The binder covers a largely nonpolar patch on the redox protein thioredoxin, where an active-site tryptophan, the start of a helix and neighboring loops offer both side chains to pack against and exposed backbone for hydrogen bonds.

Target sequence: MSDLVIEANSDNFGKIIEQGISLVDFWAPWCGPCKMQVPILEELAAETRDEARILKVNVDEAEDVAMKYGIQAIPTLILFKDGREVRRFVGVQSGESLANAITAQS

Starting binder, a nanobody: QVQLQESGGGLVQPGGSLRLSCAASGFTFSDYTMNWVRQAPGEGREWVSSISSDGDLTYYADSVKGRFTIARDNVKNTLYLLMDSLKSDDTAVYYCARDADNGSASLGKEDSWGQGTQVTVSS

The two are predicted to dock like this:
């Protein structure tokens, strides 16, 4: 597991996204396309370390968080600014698309 | 209606080989990325392998890389998993699963999963 992508759960999710820019990957261990997203997010986290935090939330372990945001398919990536959802992506996303979305919020 | 039917499981000794098949119907098979997922007794589900719609790109979990080969036949609408050098840790029910159009997996597993085929690796 990359140290750059932050593992979030029900206990710490709200605190982490409260301030600044956070991109949250909702995933599960059984999800094939989620696995395709992982290396993209690891590279993105390295590139955007000074701009944003990259988080992941295992929907099987944090069902309350997944339910709160209406997650029905994975991966779903949600971009937060200061605790507010500003953008949502369903399915595997390119690093370029995600980086552009982060920069647009900076 | 999407229908996926796995077969080819069975009992095999460590070091043995098996070929799993998944017959697909109710959708245009050649348009979709396909996956193998497994569930060992008492464990959660675990992704095993994926193959792109045209078969050109394949992906494997680290635990099976070099031992398993995913393949597809878009004329016969069949997905395969060739398993070599089997270990006891490979014992599980194996499911085939289809991705959604947008490169995602639905959280409602019954809509896009087969019923599974049991693989047991035991001496």
């Amino acid at each position: 597991m990359s140290d750059l992508v932050i593992e979030a759960n029900s206990d710490n999710f709200g605190k982490i996204i409260e301030q600044g820019i956070s991109l949250v990957d909702f995933w599960a261990p059984w999800c094939g396309p989620c696995k395709m997203q992982v290396p993209i997010l690891e590279e993105l986290a390295a590139e955007t370390r000074d701009e944003a935090r990259i988080l992941k939330v295992n929907v099987d372990e944090a069902e309350d968080v997944a339910m709160k945001y209406g997650i029905q398919a994975i991966p779903t990536l949600i971009l937060f600014k200061d605790g507010r959802e500003v953008r949502r992506f369903v399915g595997v996303q390119s690093g370029e698309s995600l980086a552009n979305a982060i920069t647009a919020q900076s | 209606q999407v229908q996926l039917q796995e077969s080819g499981g069975g009992l095999v000794q460590p070091g043995g080989s098996l070929r799993l098949s998944c017959a697909a119907s109710g959708f245009t098979f050649s348009d979709y990325t396909m996956n193998w997922v497994r569930q060992a007794p008492g464990e959660g589900r675990e992704w095993v392998s994926s193959i792109s719609s045209d078969g050109d790109l394949t992906y494997y979990a680290d635990s099976v890389k070099g031992r398993f080969t995913i393949a597809r036949d878009n004329v016969k609408n069949t997905l395969y998993l060739l398993m070599d050098s089997l270990k006891s840790d490979d014992t599980a029910v194996y499911y085939c699963a289809r991705d959604a159009d947008n490169g995602s997996a639905s959280l409602g597993k019954e809509d896009s999963w087969g019923q599974g085929t049991q693989v047991t690796v035991s001496s």

Structures and outcomes alike come from computational prediction, and none has been confirmed by experiment. Numbering is sequential along each chain and follows no antibody scheme. Every substitution is in the binder, and each mutant is compared with the parent sequence, the best design up to that point.

With methionine in place of Ala105, a CDR3 residue whose backbone hydrogen-bonds to target Ile74, would the binder hold on more firmly?

Yes, the predicted hold is firmer, and Met105 joins the parent sequence. It keeps the backbone bond and adds packing against target Trp30, Cys31 and Pro33. The long, flexible side chain probably fills nonpolar space that alanine cannot reach.

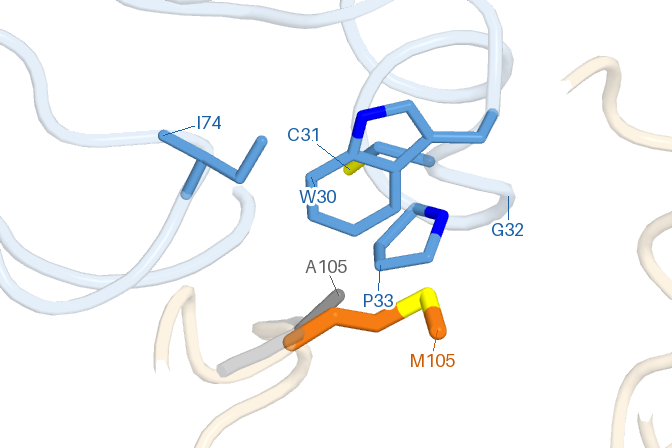
Methionine (orange) in place of Ala105 (gray), with target Trp30, Cys31, Pro33 and Ile74 in blue. Throughout, dashed lines are the polar contacts of just the one model drawn; the description keeps to bonds found in a majority of the models.

In CDR3, Asn102 grazes target Val90 to Val92, while Leu107 packs against target Trp30, Ile71, Gln72 and Ile74 and bonds to the Gln72 backbone. Is tyrosine in place of Asn102, with isoleucine in place of Leu107, an upgrade?

No, it is a large predicted downgrade. Tyr102 still only grazes the target, and Ile107 trades target Trp30 for Val59. Isoleucine's branch near the backbone may fit poorly, but either substitution could be responsible.

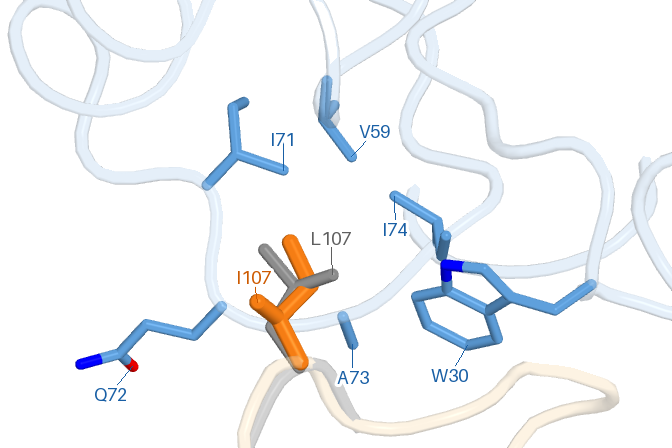
Isoleucine in place of Leu107, with target Trp30, Val59 and Ile71 to Ile74.

True or false: tyrosine in place of Asp99, which rests on target Pro33, plus alanine in place of Ser104, which brushes target Pro33, Ala73 to Pro75, Val90 and Gly91, would cost binding.

True, predicted binding falls sharply. With these CDR3 substitutions the binder cannot be placed reliably, so there are no contacts to explain the loss.

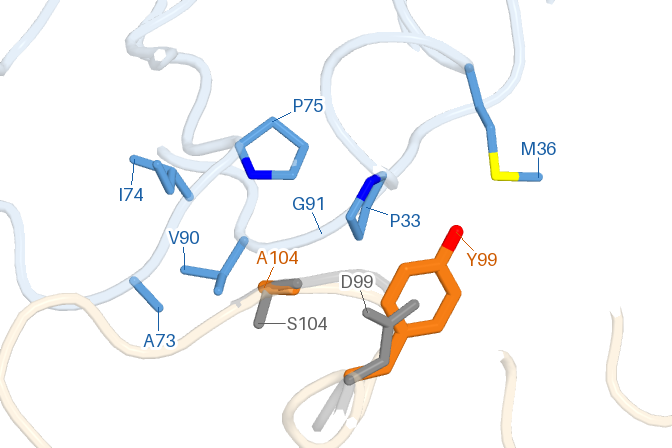
Tyrosine in place of Asp99 and alanine in place of Ser104, with target Pro33, Met36, Ile74 and Val90.

Would the binder grip more firmly with threonine in place of Leu57, a CDR2 residue lacking stable target contact, and glutamate in place of Asp99, beside target Pro33?

Yes, far more firmly in the prediction, and both are carried forward. Thr57 makes no lasting contact, Glu99 still meets Pro33, and binder Asn102 gains a backbone hydrogen bond to target Val92. The longer acid may settle CDR3 more favorably, though Thr57 could also contribute.

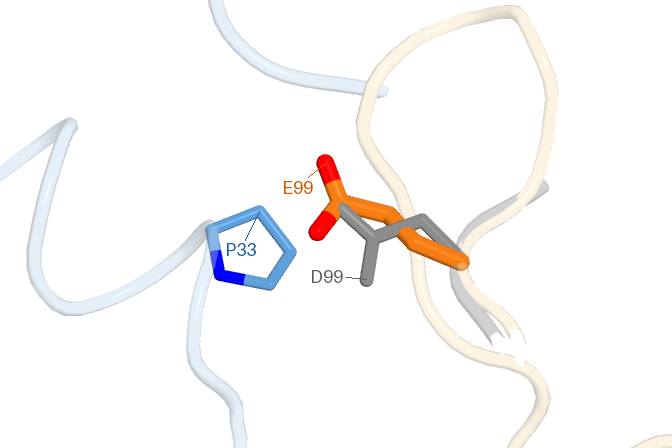
Glutamate in place of Asp99, with target Pro33.

Is it an upgrade to combine isoleucine in place of Tyr59, aspartate in place of Glu99 and isoleucine in place of Leu107? The outgoing residues lie against target Met36, Pro33 and the patch around Ile71, respectively.

No, the computed downgrade is large. Ile59, in CDR2, hardly reaches Met36, although Asp99 and Ile107 keep their partners. Binder Val37 loses target Trp30, binder Trp47 loses Met36, and binder Asn102 loses its backbone bond. Removing the aromatic ring may loosen this side of the interface, but its effect is not isolated.

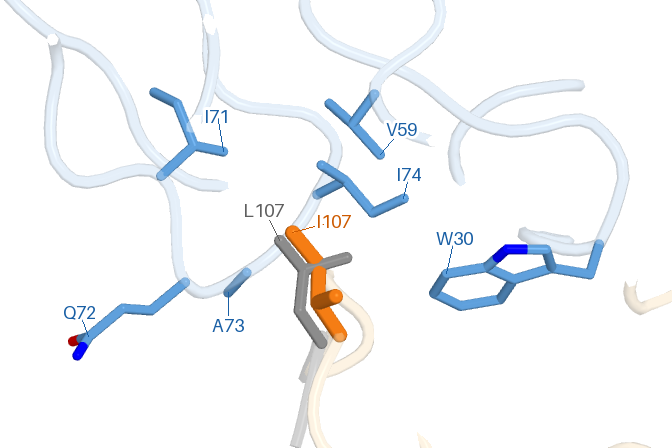
Isoleucine in place of Leu107, with target Trp30, Val59 and Ile71 to Ile74.

True or false: proline in place of Thr33 in CDR1 and glycine in place of Asp56 in CDR2, both positions without steady target contact, would weaken binding.

False; predicted binding is about the same, and the parent sequence stays. Neither new residue engages the target, which probably explains the tolerance.

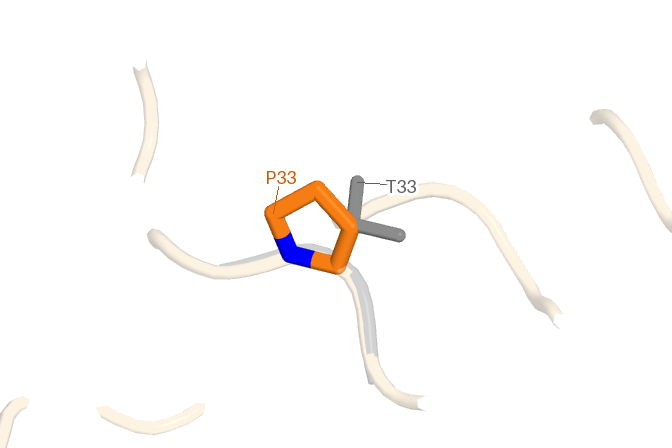
Proline in place of Thr33, with no target residue near enough to draw.

With serine in place of Asn102, whose backbone bonds to target Val92, would the hold be firmer?

No, it is predicted to be less firm. Ser102 loses the bond and only skims target Val90 to Val92. Because the bond involves backbone atoms, the side chain presumably acts through the shape of the loop.

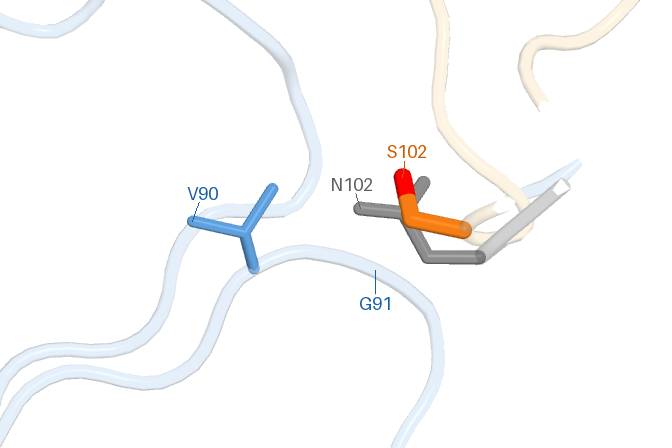
Serine in place of Asn102, with target Val90 and Gly91.

Is methionine in place of Leu107, which nestles against target Trp30, Ile71, Gln72 and Ile74, an upgrade?

No, it is a predicted sideways move, and leucine stays. Met107 exchanges target Trp30 for Val59 and retains the other contacts, including the backbone bond to Gln72. A flexible nonpolar side chain of similar size apparently serves about as well.

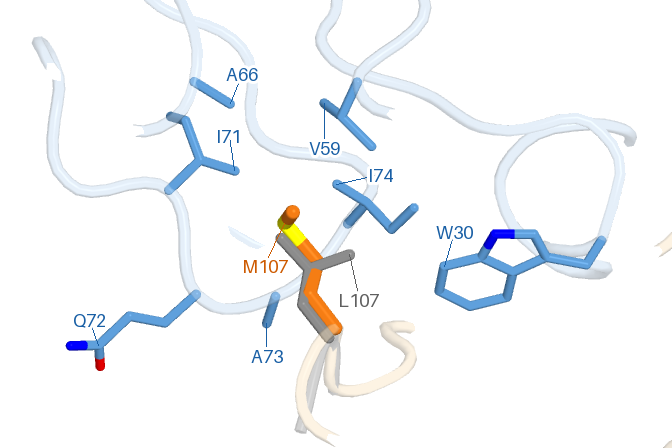
Methionine in place of Leu107, with target Trp30, Val59, Ala66 and Ile71 to Ile74.

True or false: alanine in place of Met105, which covers target Trp30, Cys31 and Pro33, would cost binding.

True, modelled binding drops. Ala105 touches Trp30 and keeps the backbone bond to target Ile74, but gives up Cys31 and Pro33. This reversal supports the idea that methionine's reach matters.

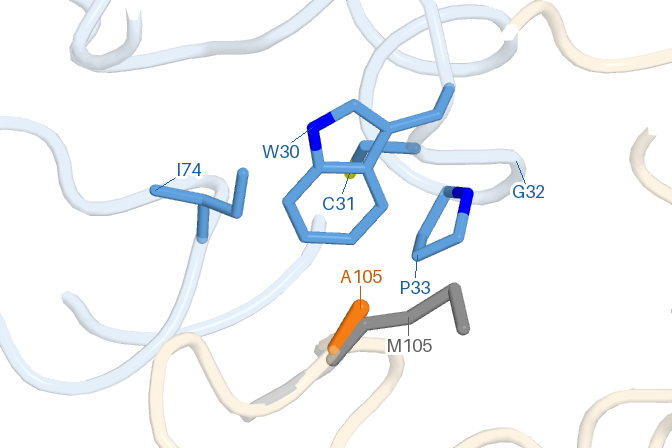
Alanine in place of Met105, with target Trp30 to Pro33 and Ile74.

Would the binder hold more firmly with aspartate in place of Glu99, threonine in place of Ser104 and asparagine in place of Ser106? Glu99 leans on target Pro33, and both serines make glancing contacts around target Ala73.

No, a weaker hold is predicted. Asp99 and Asn106 keep similar contacts, and Thr104 packs against target Ala73, Ile74 and Val90, yet binder Asn102 and Gly103 lose their backbone bonds to target Val92. Added bulk may displace the loop, though no single substitution can be blamed.

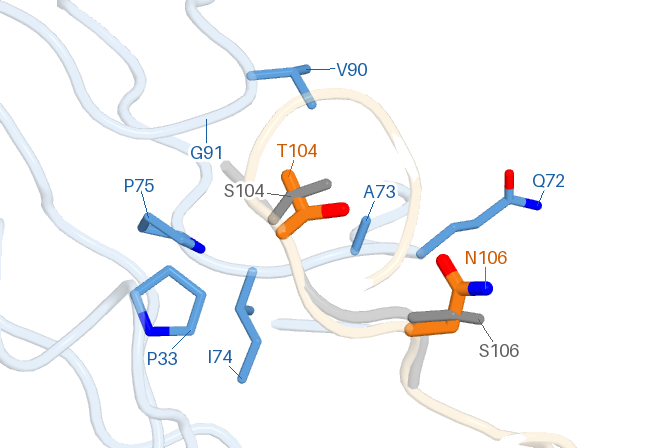
Threonine in place of Ser104 and asparagine in place of Ser106, with target Gln72 to Pro75 and Val90.

Is aspartate in place of Leu107, which lies among target Trp30, Ile71 and Ile74 and bonds to the Gln72 backbone, an upgrade?

No, it is a steep predicted downgrade. Asp107 keeps only Trp30 and sits near the like-charged target Asp60. Lost nonpolar packing and charge repulsion probably outweigh a new hydrogen bond from binder Ser106 to the Gln72 backbone.

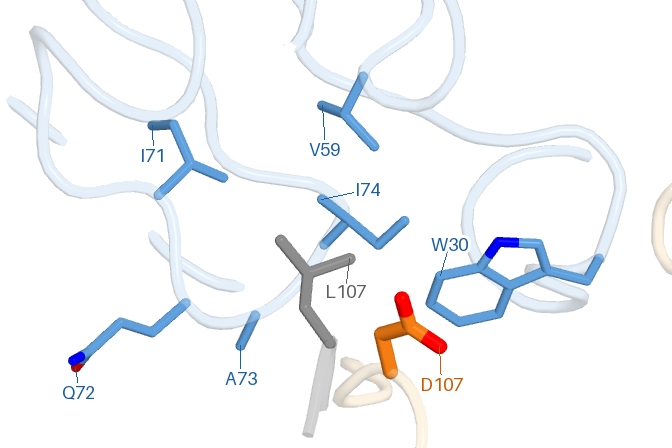
Aspartate in place of Leu107, with target Trp30, Val59 and Ile71 to Ile74.

True or false: glycine in place of Asp56, asparagine in place of Ala100 and leucine in place of Asp101 would cost binding. None of these CDR2 and CDR3 positions touches the target consistently.

False; the mutant gains predicted binding and becomes the parent sequence. Asn100 brushes target Ala73, while Gly56 and Leu101 make no stable contact. Binder Leu107 picks up target Val59, and binder Asn102 loses its backbone bond, so that bond appears dispensable. The contacts do not clearly explain the gain; altered loop shape or reduced negative charge may contribute.

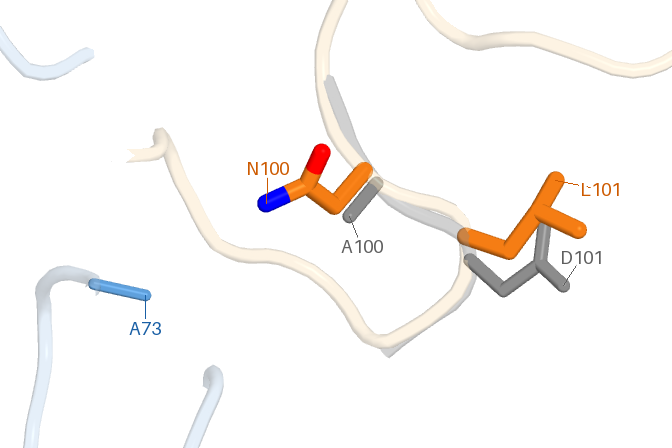
Asparagine in place of Ala100 and leucine in place of Asp101, with target Ala73.

Would isoleucine in place of Met105, against target Trp30, Cys31 and Pro33, give a firmer grip?

No, the computed grip is weaker. Ile105 retains Trp30, Pro33 and the backbone bond to target Ile74 but misses Cys31, as alanine does. Being nonpolar seems insufficient without methionine's length.

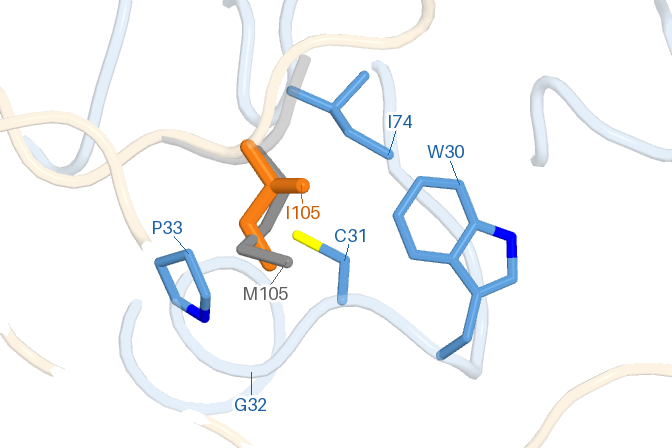
Isoleucine in place of Met105, with target Trp30 to Pro33 and Ile74.

Is threonine in place of Ser50, a CDR2 residue lightly touching target Gly32, an upgrade?

No, predicted binding hardly moves, and serine stays. Thr50 makes the same light contact, so its extra methyl group seems to add little.

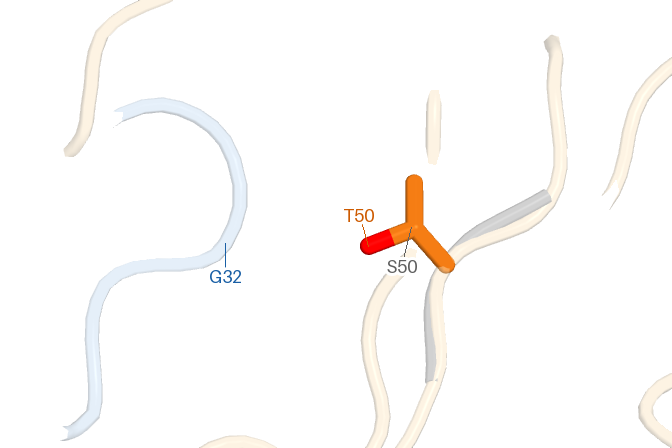
Threonine in place of Ser50, with target Gly32.

True or false: glycine in place of Asn100, which grazes target Ala73, and proline in place of Leu101, which has no regular target partner, would cost binding.

True, a loss is predicted. Neither new residue makes lasting contact. Glycine frees the backbone and proline restricts it, so the pair may disturb the shape of CDR3.

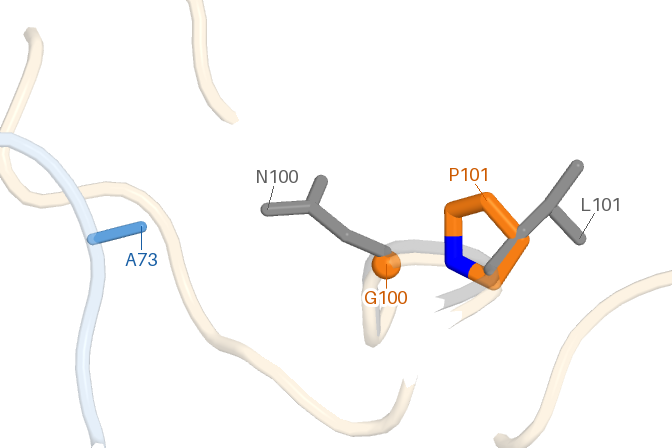
Glycine in place of Asn100 and proline in place of Leu101, with target Ala73.

Would the binder hold tighter with glycine in place of Ser104, which sits lightly among target Pro33, Ala73 to Pro75, Val90 and Gly91?

No, the predicted hold is far weaker. Gly104 skims only target Pro33, Ile74 and Pro75, and binder Gly103 loses its bond to target Val92. Consecutive glycines may leave this stretch too flexible.

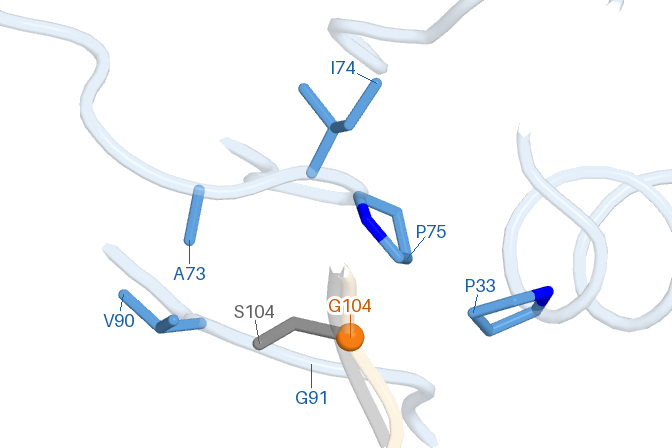
Glycine in place of Ser104, with target Pro33, Ala73 to Pro75, Val90 and Gly91.

Is valine in place of Gly103, the CDR3 residue bonded to the backbone of target Val92, an upgrade?

No, it is a major predicted downgrade, with no trustworthy arrangement of the complex to inspect. The loop may need backbone angles or a close approach that valine cannot manage.

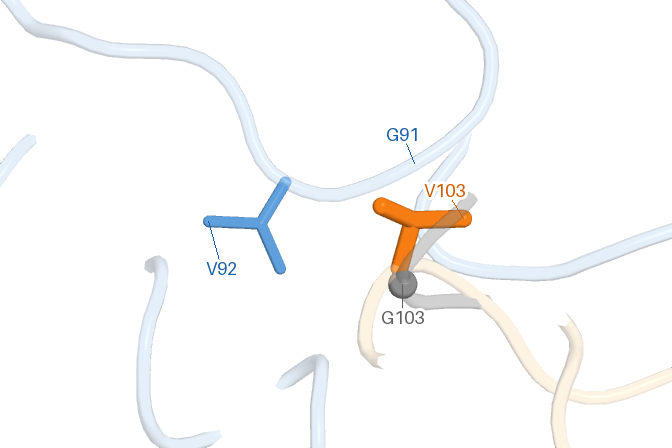
Valine in place of Gly103, with target Gly91 and Val92.

True or false: valine in place of Ser104, whose faint contacts include target Ala73, Ile74 and Val90, would cost binding.

True, computed binding declines. Val104 packs more closely against those residues, but binder Gly103 loses its bond to target Val92. As in the threonine-containing mutant, a branched side chain seems to gain packing at the expense of backbone alignment.

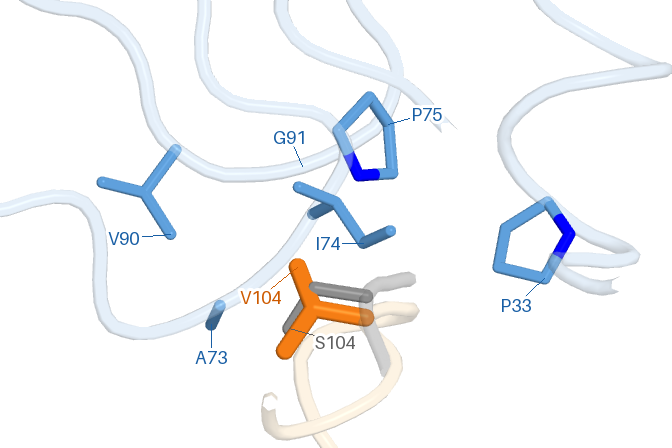
Valine in place of Ser104, with target Pro33, Ala73 to Pro75, Val90 and Gly91.

The best design overall carries Gly56, Thr57, Glu99, Asn100, Leu101 and Met105, and is predicted to bind far better than the starting nanobody.

Final sequence: QVQLQESGGGLVQPGGSLRLSCAASGFTFSDYTMNWVRQAPGEGREWVSSISSDGGTTYYADSVKGRFTIARDNVKNTLYLLMDSLKSDDTAVYYCARENLNGSMSLGKEDSWGQGTQVTVSS

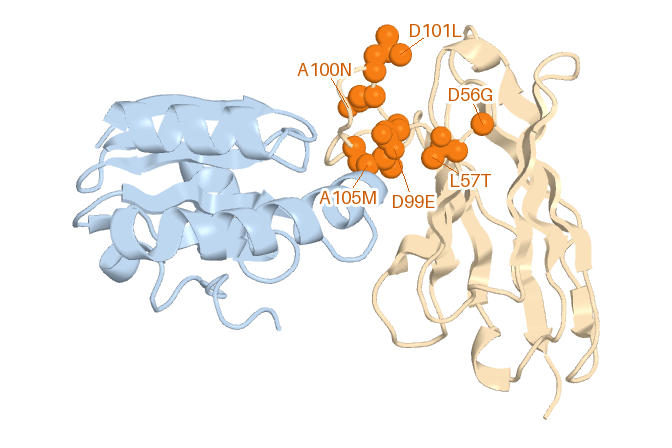
The final complex, with the target pale blue, the binder pale orange and side chains that differ from the start as orange spheres.

What does this target want from a binder?

The predictions favor a CDR3 whose backbone pairs with the target's, joining binder Gly103 to target Val92, Met105 to Ile74, and Leu107 to Gln72. They favor long, unbranched methionine at 105, reaching target Cys31, and leucine or methionine at 107. Around this core, binder framework residues Val37, Arg45, Trp47 and Trp113 surround target Trp30, while binder Trp47 and Tyr59 cover target Met36. Binder Glu99 against target Pro33 is also favored, though its benefit appears only alongside another substitution.

The predictions also favor keeping glycine at 103 and small, polar serine at 104. They disfavor negative charge at 107, shorter side chains at 105, serine at 102, a glycine and proline pair at 100 and 101, and extra packing at 104 that sacrifices the neighboring backbone bond.